# Substitutions in a nanobody modelled against a Sinomicrobium HTH protein

The target was the HTH cro/C1-type domain-containing protein from Sinomicrobium.

Target sequence: MDKNDFNRLLGSFVKARRLERKWSQSVLAARAGNNYQNISAIERGEVSPTLYWICEKLAPALETDPKEFISELFSYMAKERAGRK

Starting nanobody, numbered sequentially rather than by an antibody scheme: DVQLVESGGGLVNPGGSLRLSCAASGRISSNKVTGWFRQAPGKEREFVVAILGSFKFSDAVSLEGRFTISRDNAKNTVYLQINSLRPEDTAVYYCASEGDNRQHQSNPGELFDYWGQGTLVTVSS

Predicted complex (target, then binder):
Amino acid sequence: MDKNDFNRLLGSFVKARRLERKWSQSVLAARAGNNYQNISAIERGEVSPTLYWICEKLAPALETDPKEFISELFSYMAKERAGRK
Amino acid sequence: DVQLVESGGGLVNPGGSLRLSCAASGRISSNKVTGWFRQAPGKEREFVVAILGSFKFSDAVSLEGRFTISRDNAKNTVYLQINSLRPEDTAVYYCASEGDNRQHQSNPGELFDYWGQGTLVTVSS
Repeated sequence: MDKNDFNRLLGSFVKARRLERKWSQSVLAARAGNNYQNISAIERGEVSPTLYWICEKLAPALETDPKEFISELFSYMAKERAGRK
Repeated sequence: DVQLVESGGGLVNPGGSLRLSCAASGRISSNKVTGWFRQAPGKEREFVVAILGSFKFSDAVSLEGRFTISRDNAKNTVYLQINSLRPEDTAVYYCASEGDNRQHQSNPGELFDYWGQGTLVTVSS
């Protein structure tokens, strides 16, 4: 998996978790201590957030334990890679 | 702009099945939501199911298992498989796709900017 594919899948994962909660990008941004433009860029797969930010800001903002967040992300990525083939 | 064209509607007996298709005129990014809505006579349009990547979203548990969304990226087409059809499923079914205006996306209706013309599903009573 190259970097662009990783960022795209992370972006759709974050977007799905936000949409399940019926939150706007502004709501998620406020919870994560960020602005909605950066959340939008992440969801579009245009930026690579740091592991620190994902674990300490994003996962808690989504009310998810960081270990569980990463586990679910990898499960999602595995499904997406299988469906691509 | 994306154009969406639904097909596959028709008259079916209760307990039957249908597969609806939604063909898109342009490539739809896997980071954009595509979904199905329906509107029964005299009712508000309601969300049925949507897809984002491999994530599938449904509004009501009672629709789970009977309504299955899928996507064929090679054909740029999204499908709705409807099983165990009931008279209450009679409605016009609309395909919808996410646009670029995303600042206040707190519910399914606000997310979708592009809509098909609809395809009628009639389940005999």

Every structure and every effect on binding described here was computed, not measured.

## Trial 1: Leu52Val + Phe55Ser

The Leu52Val + Phe55Ser variant was predicted to bind far worse than the starting nanobody, which remained the parent sequence. In the binder's CDR2, Leu52 had packed against target Ser12, Lys15 and Ala16, and Phe55 against target Phe13, Ala16, Arg17 and Tyr76. The variant could not be placed reliably. Shrinking both side chains probably removed too much nonpolar cover from this helical surface.

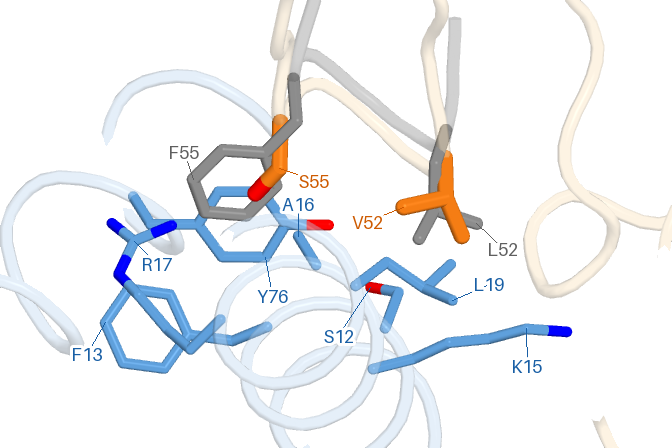
Leu52Val + Phe55Ser, with old side chains in gray, new ones in orange, and target residues including Ser12, Phe13, Ala16 and Tyr76 in blue. The close-ups each come from a single predicted structure, whose polar contacts are dashed; some don't hold up in repeat predictions, and the text doesn't count them.

## Trial 2: Ser30Glu + Gln105Ile

Variant Ser30Glu + Gln105Ile was computed to be strongly affinity-lowering. Ser30 in CDR1 had donated or accepted a hydrogen bond at target Arg8, while Gln105 in CDR3 had grazed target Arg18, Trp23 and Ser24. Although glutamate can pair with arginine, no dependable complex emerged, and the old contacts did not identify the harmful change.

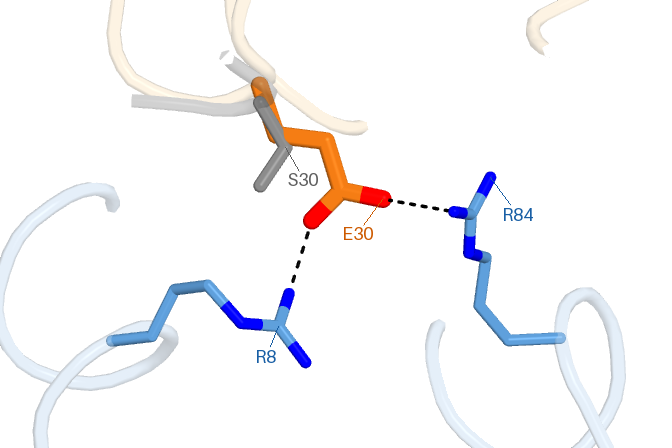
Ser30Glu beside target Arg8 and Arg84.

## Trial 3: Leu52Ile + Phe57Met

With Leu52Ile + Phe57Met, the binder was expected to grip the target less well. Binder Leu52 and Phe57 had shared target Ala16, with Phe57 also covering target Leu19 and Glu20. The variant's position was uncertain. Both replacements were hydrophobic, suggesting that shape mattered at one or both sites.

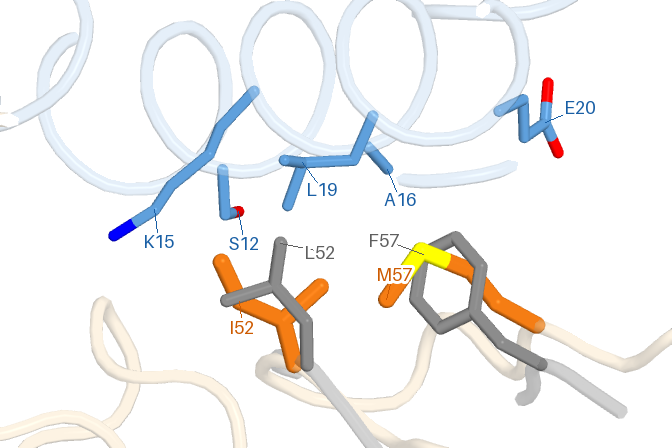
Leu52Ile + Phe57Met with target Ser12, Lys15, Ala16, Leu19 and Glu20.

## Trial 4: Asn31Lys

The Asn31Lys variant's predicted affinity sank far below that of the parent sequence. Asn31 in CDR1 had made hydrogen bonds through its own backbone to target Lys15, and to the backbone of target Glu43. No trustworthy arrangement was found for the variant. A long, positive side chain may have been unwelcome so near target Lys15.

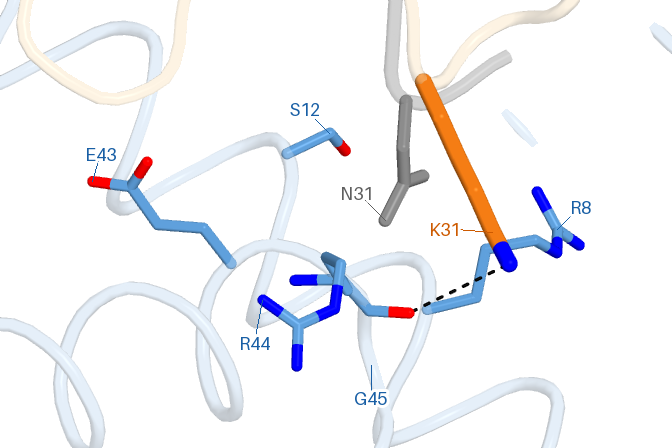
Asn31Lys among target Arg8, Ser12, Glu43 and Arg44.

## Trial 5: Leu111Val

For the Leu111Val variant, modelled binding was about the same, and the parent sequence was retained. Leu111 in CDR3 had only brushed target Leu19, and the shorter valine made no lasting contact. So marginal an interaction apparently cost little to lose.

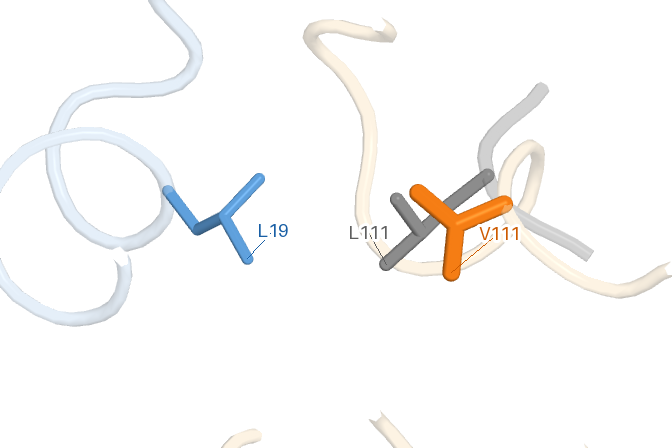
Leu111Val near target Leu19.

## Trial 6: Ser30Ala + Phe55Asp

Variant Ser30Ala + Phe55Asp was predicted to lower affinity sharply. Alanine lacked the hydroxyl of binder Ser30, a hydrogen-bond partner of target Arg8, and aspartate replaced the ring lying on target Phe13, Ala16, Arg17 and Tyr76. Burying a charge there would probably be costly, but the complex was too uncertain to confirm this, and neither substitution was tested alone.

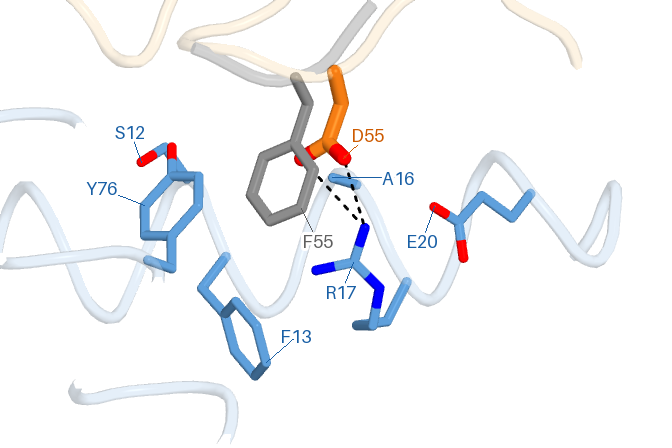
Phe55Asp with target Phe13, Ala16, Arg17, Glu20 and Tyr76.

## Trial 7: His104Asn

With His104Asn, the binder was computed to grip the target better, and this variant became the parent sequence. His104 in CDR3 had found no consistent partner. Asparagine packed against target Gln25 and formed hydrogen bonds to the target backbone at Gln25 and Ser26, and to the Ser26 side chain. Its compact amide, both a donor and an acceptor, seemed well matched to this polar site.

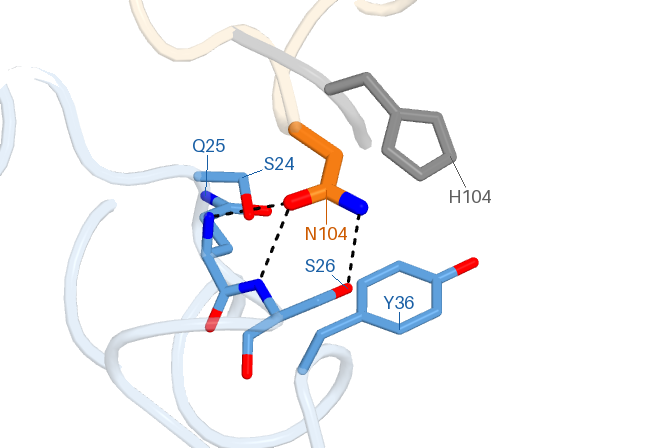
His104Asn beside target Ser24, Gln25, Ser26 and Tyr36.

## Trial 8: Ser54Ile + Glu98Asp

The Ser54Ile + Glu98Asp variant's expected affinity fell below that of the new parent sequence. At binder position 54, isoleucine still touched target Tyr76 but lost serine's backbone hydrogen bond to target Glu80. In CDR3, Asp98 preserved the salt bridge to target Lys15. The missing bond offered the likelier explanation, although the shorter acid may also have contributed.

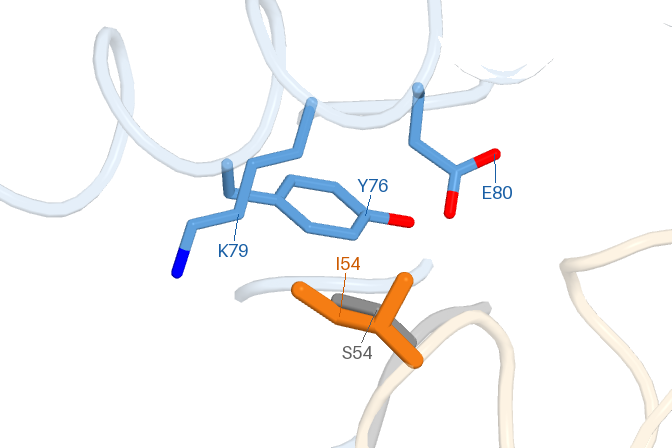
Ser54Ile with target Tyr76, Lys79 and Glu80.

## Trial 9: Val33Ile + Phe57Tyr

For the Val33Ile + Phe57Tyr variant, predicted binding was weaker. Binder Ile33 lost valine's faint contact with target Lys15 and Leu19. Binder Phe57 had rested on target Ala16, Leu19 and Glu20, whereas tyrosine merely skimmed Ala16 and Glu20. Binder Leu52 also left target Ser12. Looser packing along this helix plausibly outweighed a new contact between binder Ser106 and target Ser24.

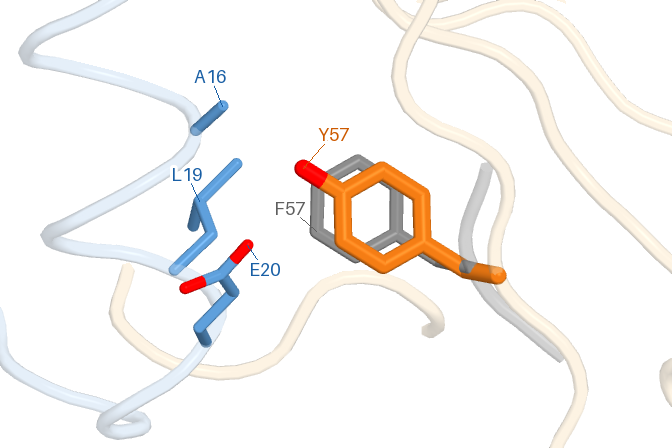
Phe57Tyr near target Ala16, Leu19 and Glu20.

## Trial 10: Ser30Asp + Phe55Tyr

Variant Ser30Asp + Phe55Tyr was modelled as affinity-lowering. Binder Ser30 had lightly touched target Arg8 and Ser12; aspartate formed salt bridges with target Arg8 and Arg84 but approached the like-charged Glu80. Binder Tyr55 lay on target Ala16 and Glu20, giving up Phe13, Arg17 and Tyr76, and binder Asn31 moved a hydrogen bond from the backbone of target Arg8 to that of Arg44. Lost packing and repulsion may have outweighed the new ion pairs.

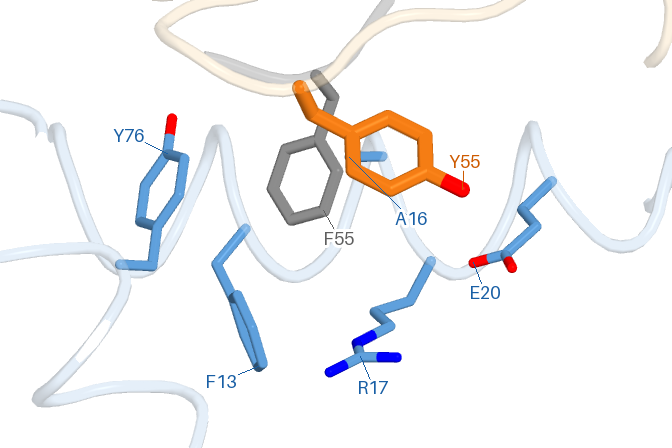
Phe55Tyr with target Phe13, Ala16, Arg17, Glu20 and Tyr76.

## Trial 11: Ser54Ala + Leu111Phe

With Ser54Ala + Leu111Phe, the binder's predicted grip was far weaker. Binder Ala54 stayed against target Tyr76 but lost the backbone hydrogen bond to target Glu80. Binder Phe111 gave up the packing on target Leu19 that leucine made in this parent sequence, and binder Leu52 left target Ser12. Both a larger and a smaller replacement for Ser54 had now lost the same bond, suggesting that its hydroxyl helped position the loop.

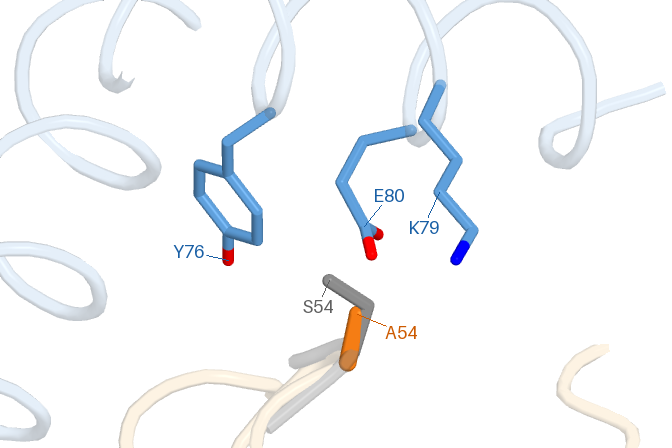
Ser54Ala beside target Tyr76, Lys79 and Glu80.

## Trial 12: Leu52Asp + Glu98Gln

The Leu52Asp + Glu98Gln variant's computed affinity dropped far below that of the parent sequence. Aspartate put a charge where binder Leu52 had packed against target Ser12, Lys15 and Ala16, while glutamine removed the charge that paired binder Glu98 with target Lys15. Either change could explain why no convincing complex was obtained.

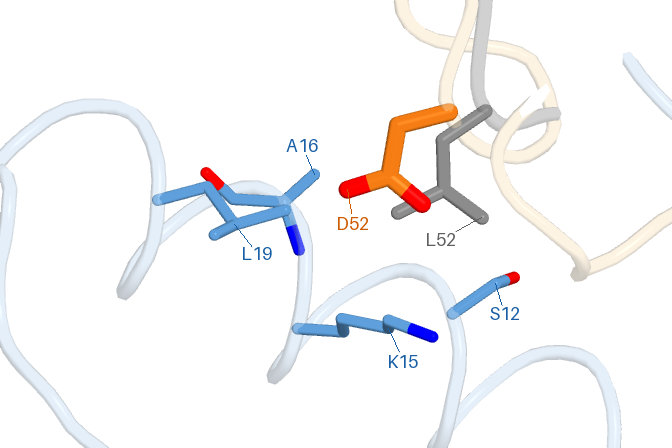
Leu52Asp, with the variant laid onto the earlier design's pose, near target Ser12, Lys15, Ala16 and Leu19.

## Trial 13: Leu52Ile + Asn104Asp

For the Leu52Ile + Asn104Asp variant, modelled binding was much worse. Binder Ile52 retained leucine's partners. Binder Asp104 kept the hydrogen bonds to target Gln25 and Ser26, while its packing shifted from Gln25 to target Ser26 and Tyr36. These contacts did not explain so large a loss; isoleucine's branching or the cost of stripping water from a carboxylate might have been responsible.

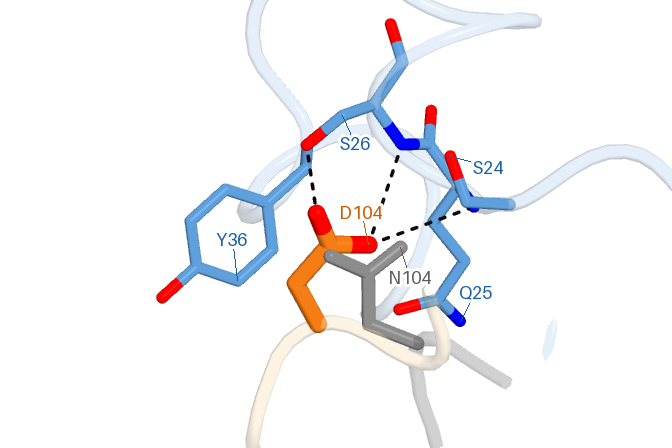
Asn104Asp with target Ser24, Gln25, Ser26 and Tyr36.

## Trial 14: Gln105Thr

Variant Gln105Thr was predicted to be affinity-preserving and was not carried forward. With either residue, binder position 105 formed a hydrogen bond to target Arg18 through its backbone, which probably explained why the side chain mattered little.

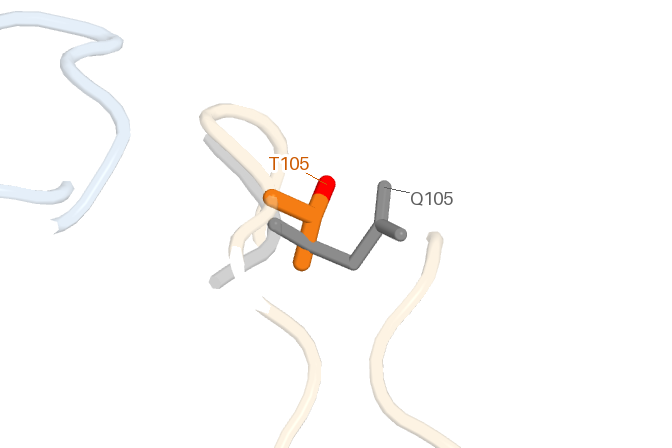
Gln105Thr, with no target residue close enough to be drawn.

## Trial 15: Ser54Lys

With Ser54Lys, the binder was expected to hold the target far less well. Binder Ser54 had touched target Tyr76 and bonded through its backbone to target Glu80; the variant had no reliable placement. Lysine might have paired with that glutamate, but like isoleucine and alanine it apparently could not stand in for a small hydroxyl side chain.

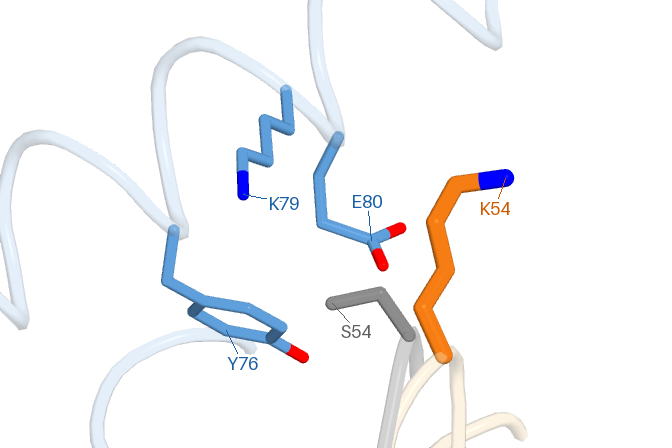
Ser54Lys near target Tyr76, Lys79 and Glu80.

## Trial 16: Gly53Arg + Phe55Tyr

The Gly53Arg + Phe55Tyr variant's predicted affinity rose above that of the parent sequence, and both substitutions were carried forward. Binder Gly53 had scarcely reached target Tyr76 and Glu80. Arginine lay against target Leu9, Ser12, Tyr76 and Glu80 and formed a hydrogen bond to Ser12, although it approached the positive target Arg84. Binder Tyr55 kept all of phenylalanine's partners and added packing and a hydrogen bond with target Glu20.

Elsewhere, binder Asn31 lost its contacts with target Arg8, and binder Phe57 left target Ala16. Since Phe55Tyr had packed less fully alongside Ser30Asp, its value probably depended on its neighbours, though neither substitution was isolated.

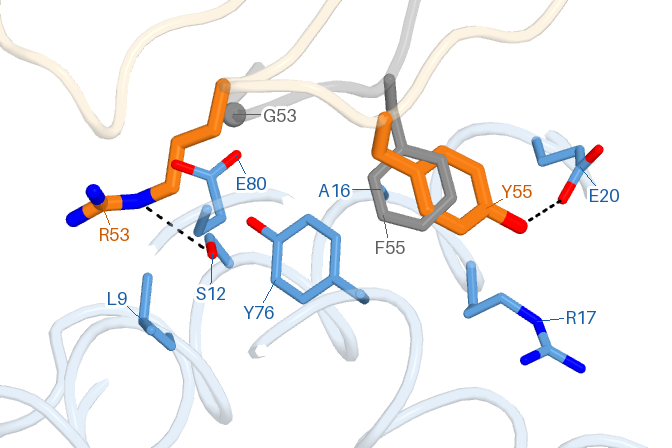
Gly53Arg + Phe55Tyr with target Leu9, Ser12, Glu20, Tyr76 and Glu80.

## Trial 17: Asn31Asp + Ser106Gly

For the Asn31Asp + Ser106Gly variant, computed binding was better, and it became the parent sequence. Binder Ser106 had grazed target Ser24, whereas glycine formed a backbone hydrogen bond to target Arg18. Binder Asp31 gave up asparagine's hydrogen bonds to target Lys15 and Glu43, only brushing target Arg8 and Lys15.

Binder Gln105 gained a backbone-to-backbone hydrogen bond with target Gln25. Binder Arg53 gained a salt bridge with target Glu80, while losing its bond to target Ser12 and nearing the like-charged Arg8. Glycine's flexibility may have let CDR3 settle, or aspartate may have suited its positive surroundings; the pair left the credit unresolved.

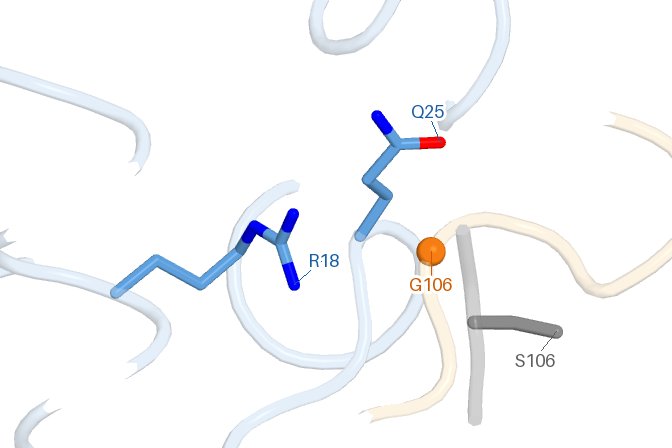
Ser106Gly, with the old binder laid onto the new pose, beside target Arg18 and Gln25.

## Trial 18: Leu52Tyr + Gly106Gln

Variant Leu52Tyr + Gly106Gln was modelled as strongly affinity-lowering and was set aside. Binder Leu52 had fitted against target Ser12, Lys15 and Ala16, and the backbone of binder Gly106 had bonded to target Arg18. The variant could not be positioned with confidence. Tyrosine may have been the wrong shape for leucine's site, or glutamine may have restricted CDR3.

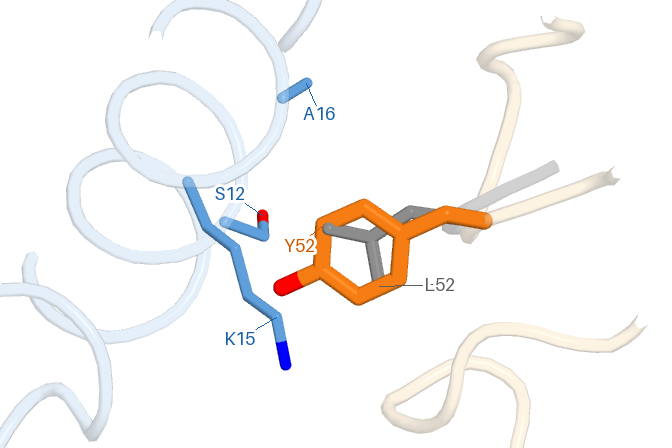
Leu52Tyr with target Ser12, Lys15 and Ala16.

## The design carrying Asn31Asp + Gly53Arg + Phe55Tyr + His104Asn + Ser106Gly

The best design overall came from trial 17. Its interface was confidently modelled, and it was predicted to bind far better than the starting nanobody.

Final sequence: DVQLVESGGGLVNPGGSLRLSCAASGRISSDKVTGWFRQAPGKEREFVVAILRSYKFSDAVSLEGRFTISRDNAKNTVYLQINSLRPEDTAVYYCASEGDNRQNQGNPGELFDYWGQGTLVTVSS

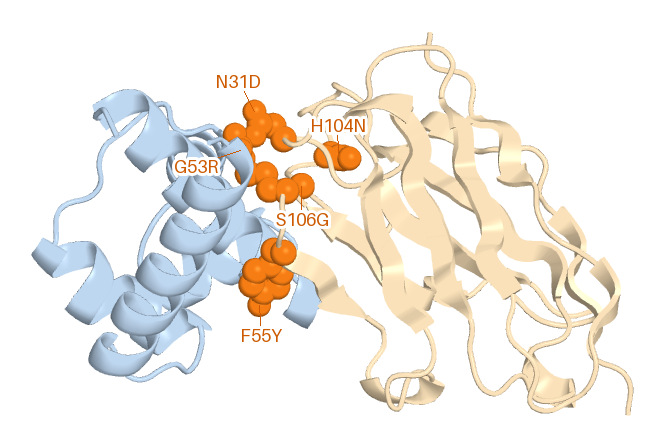
The whole final complex, with the target in pale blue, the binder in pale orange and side chains that differ from the start as orange spheres.

## What the predictions favored against this target

The predictions favored an interface carried largely by CDR2. Binder Leu52 covered target Ser12, Lys15 and Ala16, while the aromatic Tyr55 and Phe57 extended that packing toward target Leu19 and Glu20. The long, positive binder Arg53 and small, polar Ser54 both engaged target Glu80. Acidic binder residues Asp59 and Glu98 paired with target Lys22 and Lys15, respectively.

In CDR3, the predictions favored neutral polar residues and a flexible backbone. Asn104 was the only gain isolated by a single substitution, although in the final model binder Gln105 made the bonds to target Gln25 and Ser26. Binder Gly106 bonded to target Arg18, and binder Pro108 and Leu111 covered target Leu19.

The clearest thing to avoid was lysine at binder position 31 or 54. Paired substitutions also argued, less directly, against replacing binder Leu52, Ser54, Phe57 or Glu98, removing the ring at position 55, or placing an acid at position 104.